Mutations in a minibinder against a DUF86 domain-containing protein

The target was a bacterial DUF86 domain-containing protein, or possibly one domain of it. Its binding site spanned several helices and adjoining loops, with hydrophobic patches bordered by charged side chains.

Target sequence: MSRRLWKYRITDILDSIIKIQSYVEKMEFNDFQNDEKTIDAVIRNFIVIGEAARHVPNDIQLKYTNIPW

Starting sequence of the 93-residue, four-helix binder: DPGFIPQLRRVLRRLRRPISEFAREVRREEEEEMGEEAVAAELREYRAQRAREAPGSPEARLFARVSRLSRPERLRILMSYVARLGARLDAAQ

The predicted pose of the binder on its target:
């Protein structure tokens, strides 16, 4: 199960990237810096990405060095 | 910084491509091993379990700590993190 669990965290990473892209799609920095909800949503999703990346086995991280785990 | 949003968009595109390819490869391998329906069922259970564990999770605790900071501090942390991701992507090329 742990082997499959980290694999599902890859889906969390991808989903979070897509969410951030959607949140900032039509914004400029001035809009973004004044939009507390969007700032926090972006931060939350980067936290998800970071935590999920920590669960990827080290040997997989070394094999895929083009991803900054 | 008026350059941040373009930088963020670039970082996300550069992350998404290799992660999307890796996710497809991983999903294909799991479906070959156990079948599409079993993989879908496990993903649903994984998401349900993640939802049950979200209160008090490391993610929730870190977000709570960040949320106590002022908006300028949260922006600085985010902008610094995105810049570091960009630098790591450049080094990986």
């Amino acid at each position: 199960m742990s082997r499959r669990l980290w694999k599902y965290r890859i889906t969390d990473i991808l989903d979070s990237i897509i969410k951030i892209q959607s949140y900032v799609e039509k914004m400029e920095f001035n809009d973004f810096q004044n939009d507390e909800k969007t700032i926090d949503a972006v931060i939350r999703n980067f936290i998800v990405i970071g935590e999920a990346a920590r669960h990827v086995p080290n040997d997989i991280q070394l094999k895929y060095t083009n991803i900054p785990w | 910084d008026p350059g941040f949003i373009p930088q963020l968009r670039r970082v996300l595109r550069r992350l998404r491509r290799p992660i999307s390819e890796f996710a497809r490869e991983v999903r294909r391998e799991e479906e070959e091993e156990m079948g599409e329906e079993a993989v879908a069922a496990e993903l649903r259970e994984y998401r349900a379990q993640r939802a049950r564990e979200a209160p008090g999770s490391p993610e929730a605790r870190l977000f709570a700590r960040v949320s106590r900071l002022s908006r300028p501090e949260r922006l600085r942390i985010l902008m610094s993190y995105v810049a570091r991701l960009g630098a790591r992507l450049d080094a990986a090329q």

All structures and effects on binding described here were computed rather than measured. Mutated residues belong to the binder, and their contact partners to the target. Each step was compared with the parent, the best design up to that point, and mutations were carried forward only where stated.

Step 1 combined Ser20→Ala, Tyr46→Phe and Arg88→Leu. Ser20 had touched target Leu14, while Tyr46 hydrogen-bonded to Asp12 and Arg88 to the Trp69 backbone. Predicted binding was reduced. All three replacements still packed against the target, but both hydrogen bonds disappeared, which together may explain the decline.

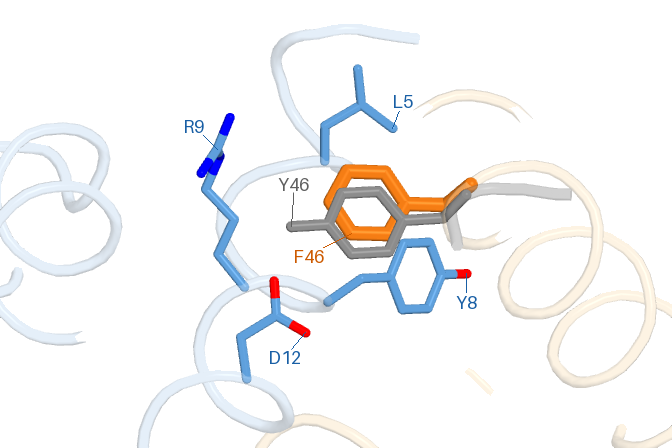
Tyr46→Phe (old side chain gray, new orange) with target Leu5, Tyr8, Arg9 and Asp12 (blue). Each close-up shows one of several predicted models, with close polar atoms joined by dashes; the description keeps to bonds found in a majority of the models.

Step 2 made Leu8→Lys and Leu89→Ala. Leu8, in helix 1, had rested against target Ile20, Val24 and Phe46, and Leu89 against Pro68. The model rated this design far less likely to bind. Lys8 retained only Val24, and Ala89 scarcely reached Pro68. A charge in a hydrophobic pocket probably compounded the lost packing.

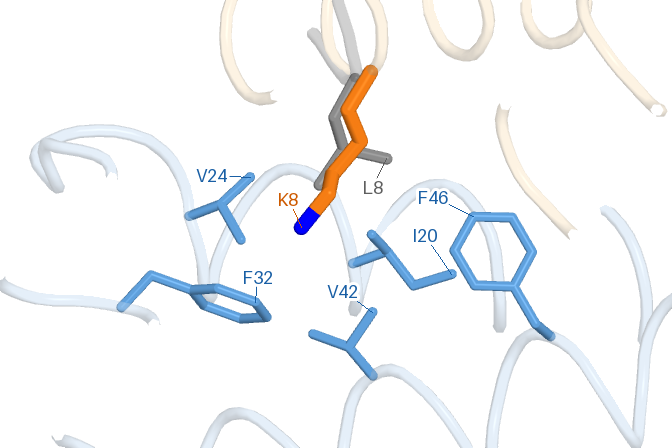
Leu8→Lys with target Ile20, Val24, Phe32, Val42 and Phe46.

Step 3 paired Tyr46→Glu with Arg88→Leu, replacing the hydrogen-bond partners of target Asp12 and Trp69. Predicted binding fell. Glu46 touched Leu5 and Tyr8 but neither Arg9 nor Asp12, and Leu88 kept only Pro68. An acid may be unwelcome near Asp12, although Arg88→Leu, shared with step 1, could account for both results.

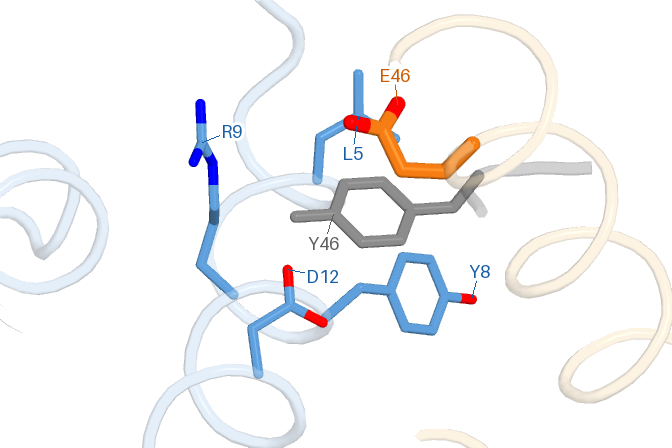
Tyr46→Glu with target Leu5, Tyr8, Arg9 and Asp12.

Step 4 introduced Ile5→Met, Tyr81→Ile and Leu85→Tyr. Ile5 had contacted target Phe29 and Phe32, and the two helix 4 residues Phe46. Predicted binding improved, and this design became the parent. Met5 additionally reached Val24, Met27 and Glu28, while Ile81 and Tyr85 stayed on Phe46. Broader packing plausibly helped, though no mutation was tested alone.

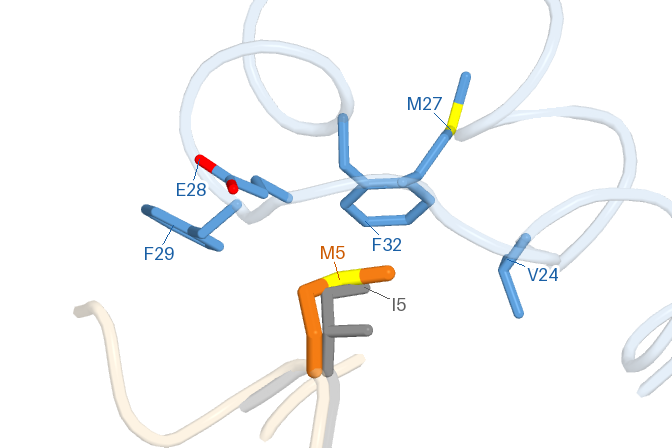
Ile5→Met with target Val24, Met27, Glu28, Phe29 and Phe32.

Step 5 tried Met5→Leu and Met79→Gln, both at residues touching target Phe29. Predicted binding was essentially unchanged. Leu5 preserved the methionine's contacts, whereas Gln79 made no lasting ones, suggesting that leucine could serve at position 5 and that position 79 contributed little.

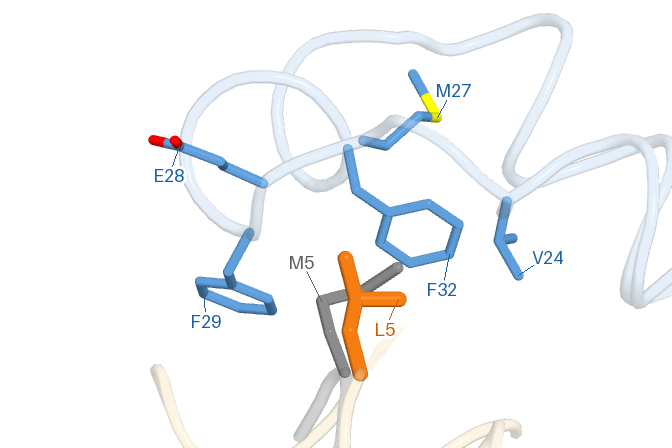
Met5→Leu with target Val24, Met27, Glu28, Phe29 and Phe32.

Step 6 combined Arg50→Ser and Tyr85→Glu. Arg50 had formed a salt bridge with target Asp12, close to the like-charged Arg9, and Tyr85 lay against Phe46. By the model, binding became less likely. Ser50 lost contact and Glu85 only grazed Pro68. Uncovering Phe46 and losing the charge pair may have outweighed any relief from repulsion.

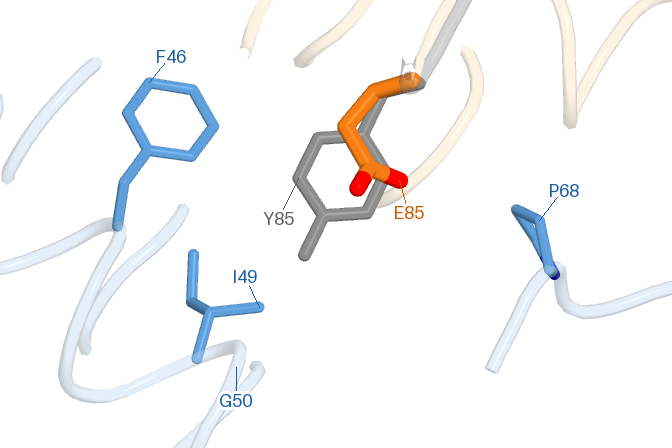
Tyr85→Glu with target Phe46, Ile49, Gly50 and Pro68.

Step 7 made Arg50→Ala, Glu59→Gln and Arg71→Asn, at residues salt-bridged to target Asp12, Arg9 and Glu36, respectively. Predicted binding was reduced. Asn71 kept a hydrogen bond to the Gln33 backbone, but all three bridges were gone, and their combined loss was the likely cause.

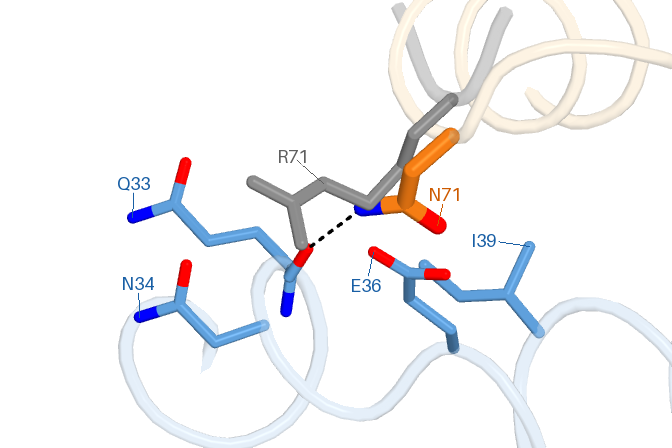
Arg71→Asn with target Gln33, Asn34, Glu36 and Ile39.

Step 8 introduced Glu59→Arg, Arg71→Pro and Arg74→Met. Glu59 had paired with target Arg9, Arg71 with Glu36, and Arg74 with both Glu36 and Asp40. Predicted binding dropped sharply. Met74 lay against Ile39, Asp40 and Ile43, but none of these salt bridges survived. Lost charge complementarity probably contributed, and proline may also have disturbed helix 4.

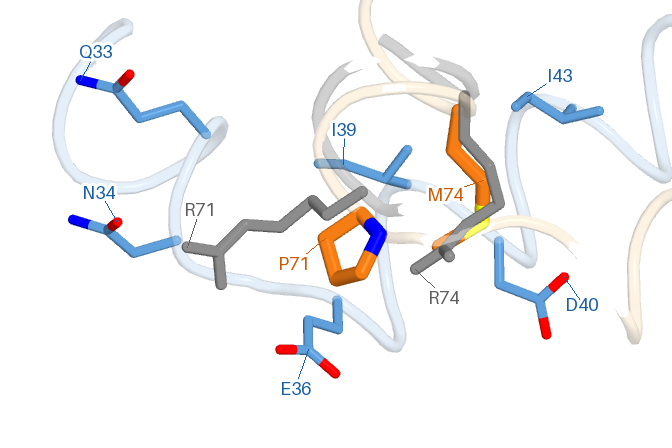
Arg74→Met and Arg71→Pro with target Gln33, Glu36, Ile39, Asp40 and Ile43.

Step 9 tested Glu42→Ser and Phe63→Trp. Glu42 had engaged target Arg4 and Tyr8, while Phe63, in helix 3, covered Asp40, Arg44 and Ile47. The model found binding about as likely as before. Ser42 kept a hydrogen bond to Tyr8 but lost the Arg4 salt bridge, and Trp63 added Ile43, so small effects may have cancelled.

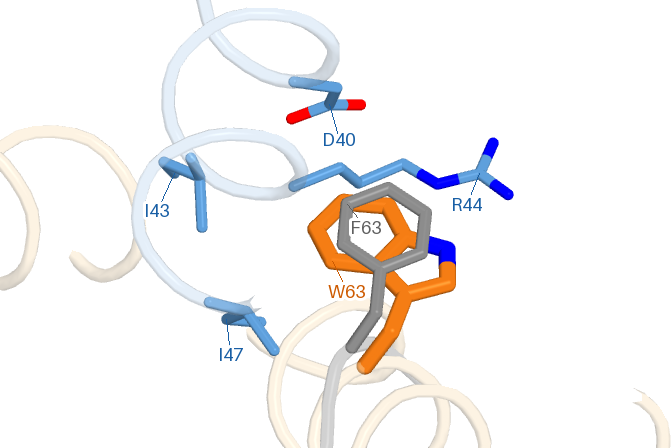
Phe63→Trp with target Asp40, Ile43, Arg44 and Ile47.

Step 10 made Leu12→Val and Val82→Met. Leu12 had touched target Ile17, Ile20 and Gln21, and Val82 had touched Phe46. Predicted binding held steady. Val12 kept the same partners, while Met82 left Phe46, perhaps harmlessly because neighbouring binder residues still covered that ring.

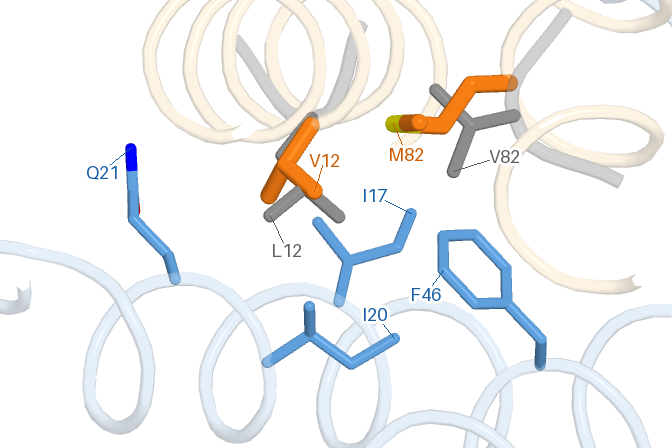
Leu12→Val and Val82→Met with target Ile17, Ile20, Gln21 and Phe46.

In step 11, Leu43→Ala altered a residue lying on target Tyr8 and Thr11, and Ile81→Thr one on Phe46. There was little change in predicted binding. Ala43 still reached Tyr8 and Thr81 still met Phe46, suggesting that neither position needed bulk.

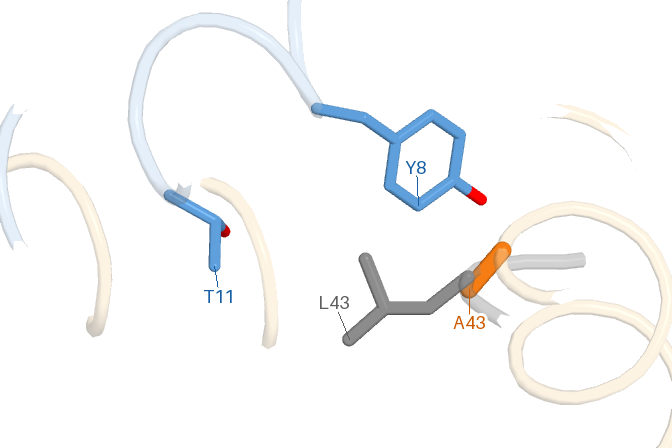
Leu43→Ala with target Tyr8 and Thr11.

Step 12 combined Pro2→Gln, Arg9→Gln and Arg74→Lys. Pro2 had grazed target Phe29, binder Arg9 hydrogen-bonded to the Val24 and Met27 backbone, and Arg74 bridged Glu36 and Asp40. Predicted binding stayed about level. Gln9 lost the hydrogen bonds, but Lys74 retained both salt bridges, so either basic residue appeared adequate at position 74.

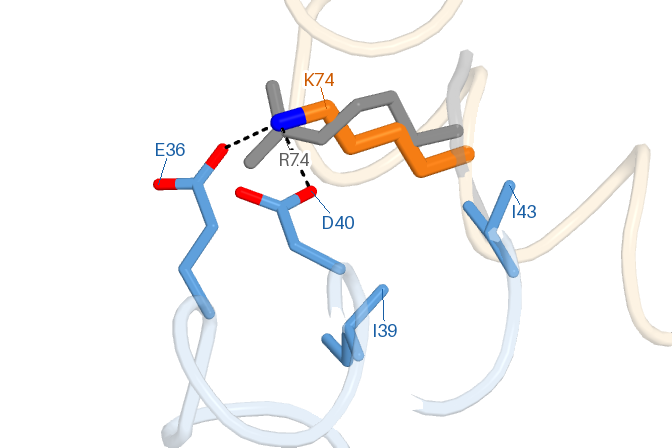
Arg74→Lys with target Glu36, Ile39, Asp40 and Ile43.

Step 13 introduced Glu25→Pro and Leu75→His. Glu25 had hydrogen-bonded to target Tyr64, and Leu75 sat against Phe32, Gln33 and Ile39. The design was less likely to bind, by the model. Pro25 made no lasting contact, His75 lost Phe32, and binder Phe22 lost Trp69. Proline may have distorted helix 1, and histidine may have suited the hydrophobic patch poorly.

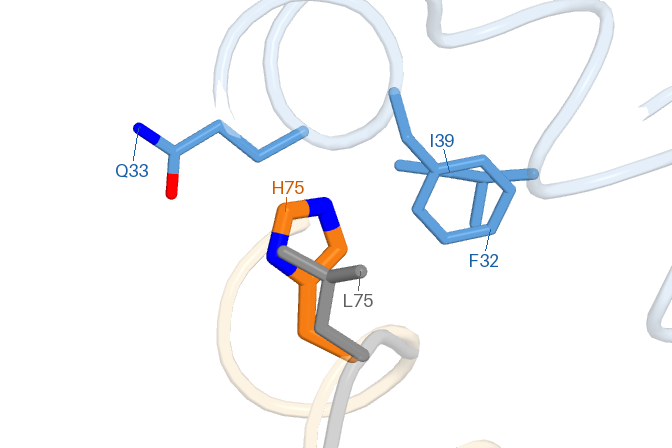
Leu75→His with target Phe32, Gln33 and Ile39.

Step 14 paired Asp1→Asn with Pro18→Leu. Asp1 had only brushed target Phe29, as Pro18 had Asn66 and Ile67. The model rated binding more likely, and both mutations entered the parent. Asn1 remained peripheral, Leu18 settled against Asn66, and binder Tyr85 gained Pro68. Removing a proline from within helix 1 may have steadied it, although that mutation was not isolated.

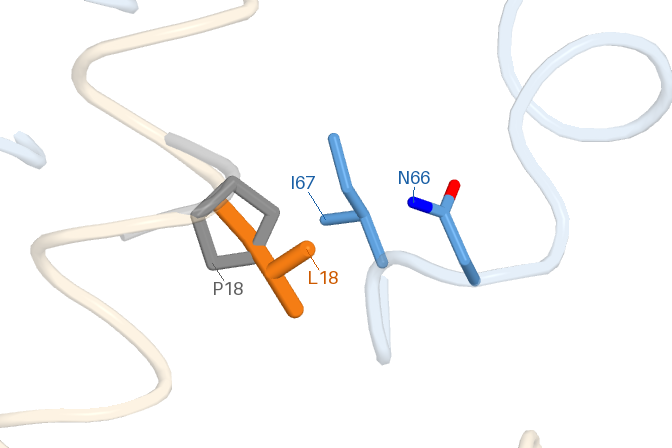
Pro18→Leu with target Asn66 and Ile67.

Step 15 made Phe63→Trp, Arg88→Ala and Leu89→Lys. Phe63 had covered target Asp40, Arg44 and Ile47, and the other two touched Pro68, with Arg88 also bonding to the Trp69 backbone. Predicted binding declined. Trp63 added Ile43, Ala88 lost the hydrogen bond, and Lys89 left Pro68. Since step 9 had tolerated Trp63, the helix 4 mutations were the likelier cause.

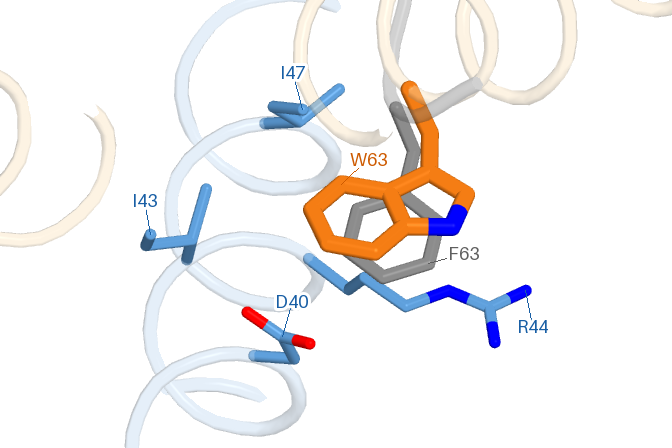
Phe63→Trp with target Asp40, Ile43, Arg44 and Ile47.

Step 16 tried Asn1→Asp, Phe22→Met and Leu43→Ala. Asn1 had brushed target Phe29, Phe22 sat among Trp6, Ile10, Ile60, Tyr64, Ile67 and Trp69, and Leu43 touched Tyr8 and Thr11. Predicted binding was about the same. Ala43 kept Tyr8, and Met22 kept every partner except Ile60, apparently filling the pocket well enough.

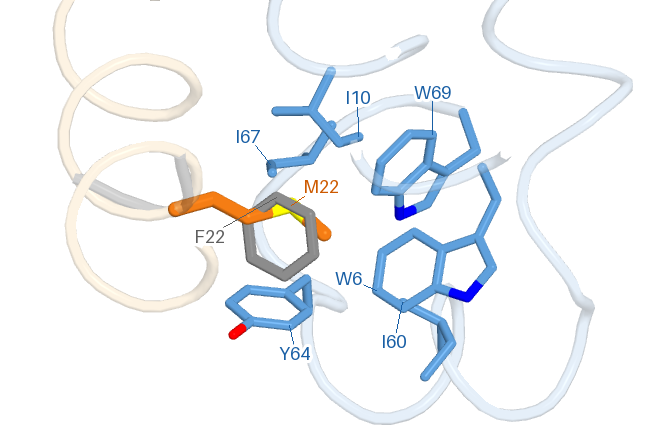
Phe22→Met with target Trp6, Ile10, Ile60, Tyr64, Ile67 and Trp69.

Step 17 combined Phe4→Asp and Leu75→Met. Phe4 had lain on target Phe29 and Phe32, and Leu75 on Phe32, Gln33 and Ile39. The model registered no clear difference in binding. Asp4 lost Phe32, while Met75 kept the leucine's contacts and added Phe29, possibly compensating.

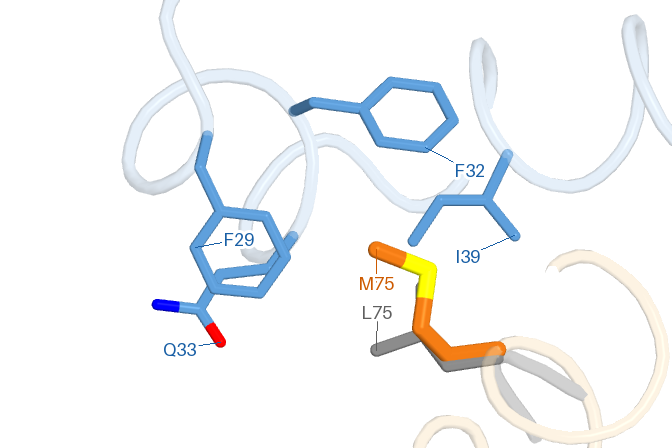
Leu75→Met with target Phe29, Phe32, Gln33 and Ile39.

Step 18 introduced Arg9→Phe and Ser20→Val. Binder Arg9 had bonded to the backbone of target Val24 and Met27, and Ser20 lightly touched Leu14. Predicted binding hardly moved. Phe9 packed against Val24 and Val20 against Leu14. As in step 12, the hydrogen bonds from position 9 seemed dispensable.

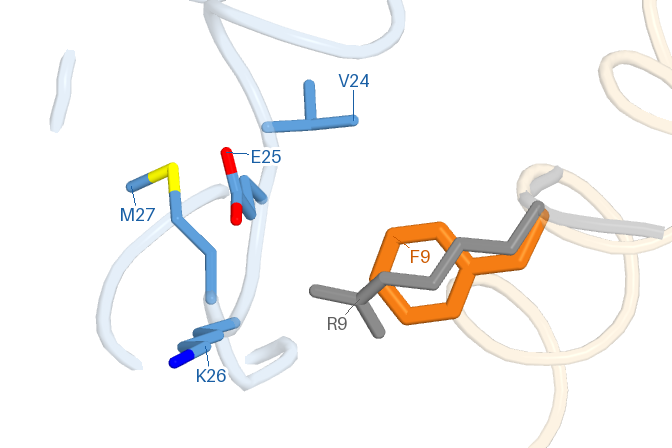
Arg9→Phe with target Val24, Glu25, Lys26 and Met27.

Step 19 made Glu25→Phe and Glu30→Trp. Glu25 had hydrogen-bonded to target Tyr64, and Glu30 formed a salt bridge with Lys7. Predicted binding was effectively unchanged. Phe25 only grazed Tyr64, but Trp30 spread across Arg4, Lys7 and Tyr8, so packing may have offset the lost polar contacts.

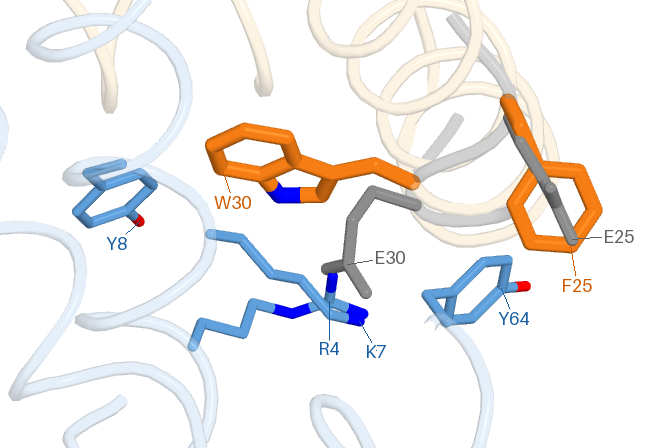
Glu30→Trp and Glu25→Phe with target Arg4, Lys7, Tyr8 and Tyr64.

The best design came from step 14 and carried Asp1→Asn, Ile5→Met, Pro18→Leu, Tyr81→Ile and Leu85→Tyr. By the model, it was far more likely to bind than the starting design, and its interface was predicted with confidence.

Final sequence: NPGFMPQLRRVLRRLRRLISEFAREVRREEEEEMGEEAVAAELREYRAQRAREAPGSPEARLFARVSRLSRPERLRILMSIVARYGARLDAAQ

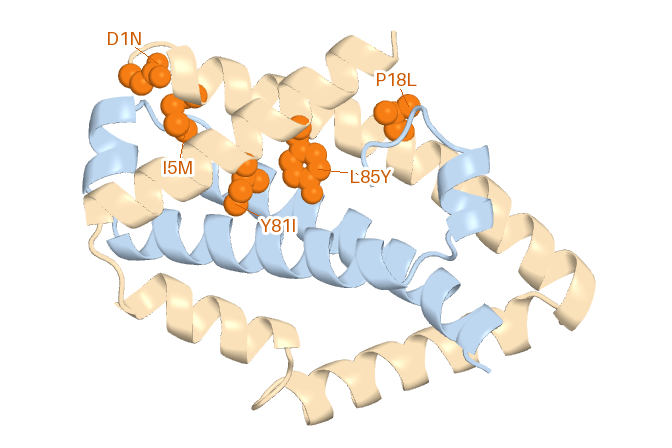
The final complex, with the target pale blue, the binder pale orange and side chains that differ from the start as orange spheres.

Overall, the predictions favored hydrophobic coverage of target Val24, Phe29, Phe32 and Phe46, supplied by binder Leu8 and Leu78, methionine or leucine at positions 5 and 75, and a large uncharged residue such as tyrosine at 85. Near the target's C-terminal loop, they favored binder Leu18, phenylalanine or methionine at 22, and retention of Arg88 and Leu89.

At the charged patches, the favored arrangement placed binder Tyr46 and Arg50 by target Asp12, binder Glu59 by target Arg9, and basic residues at 71 and 74 by target Glu36 and Asp40. Individual salt bridges were sometimes lost without a predicted cost, and binder positions 9, 43 and 81 tolerated substitution. Judging from mutations made in combination, the features to avoid were charge at positions 8, 85 or 89, proline within helix 1, and replacement of several salt-bridging residues at once.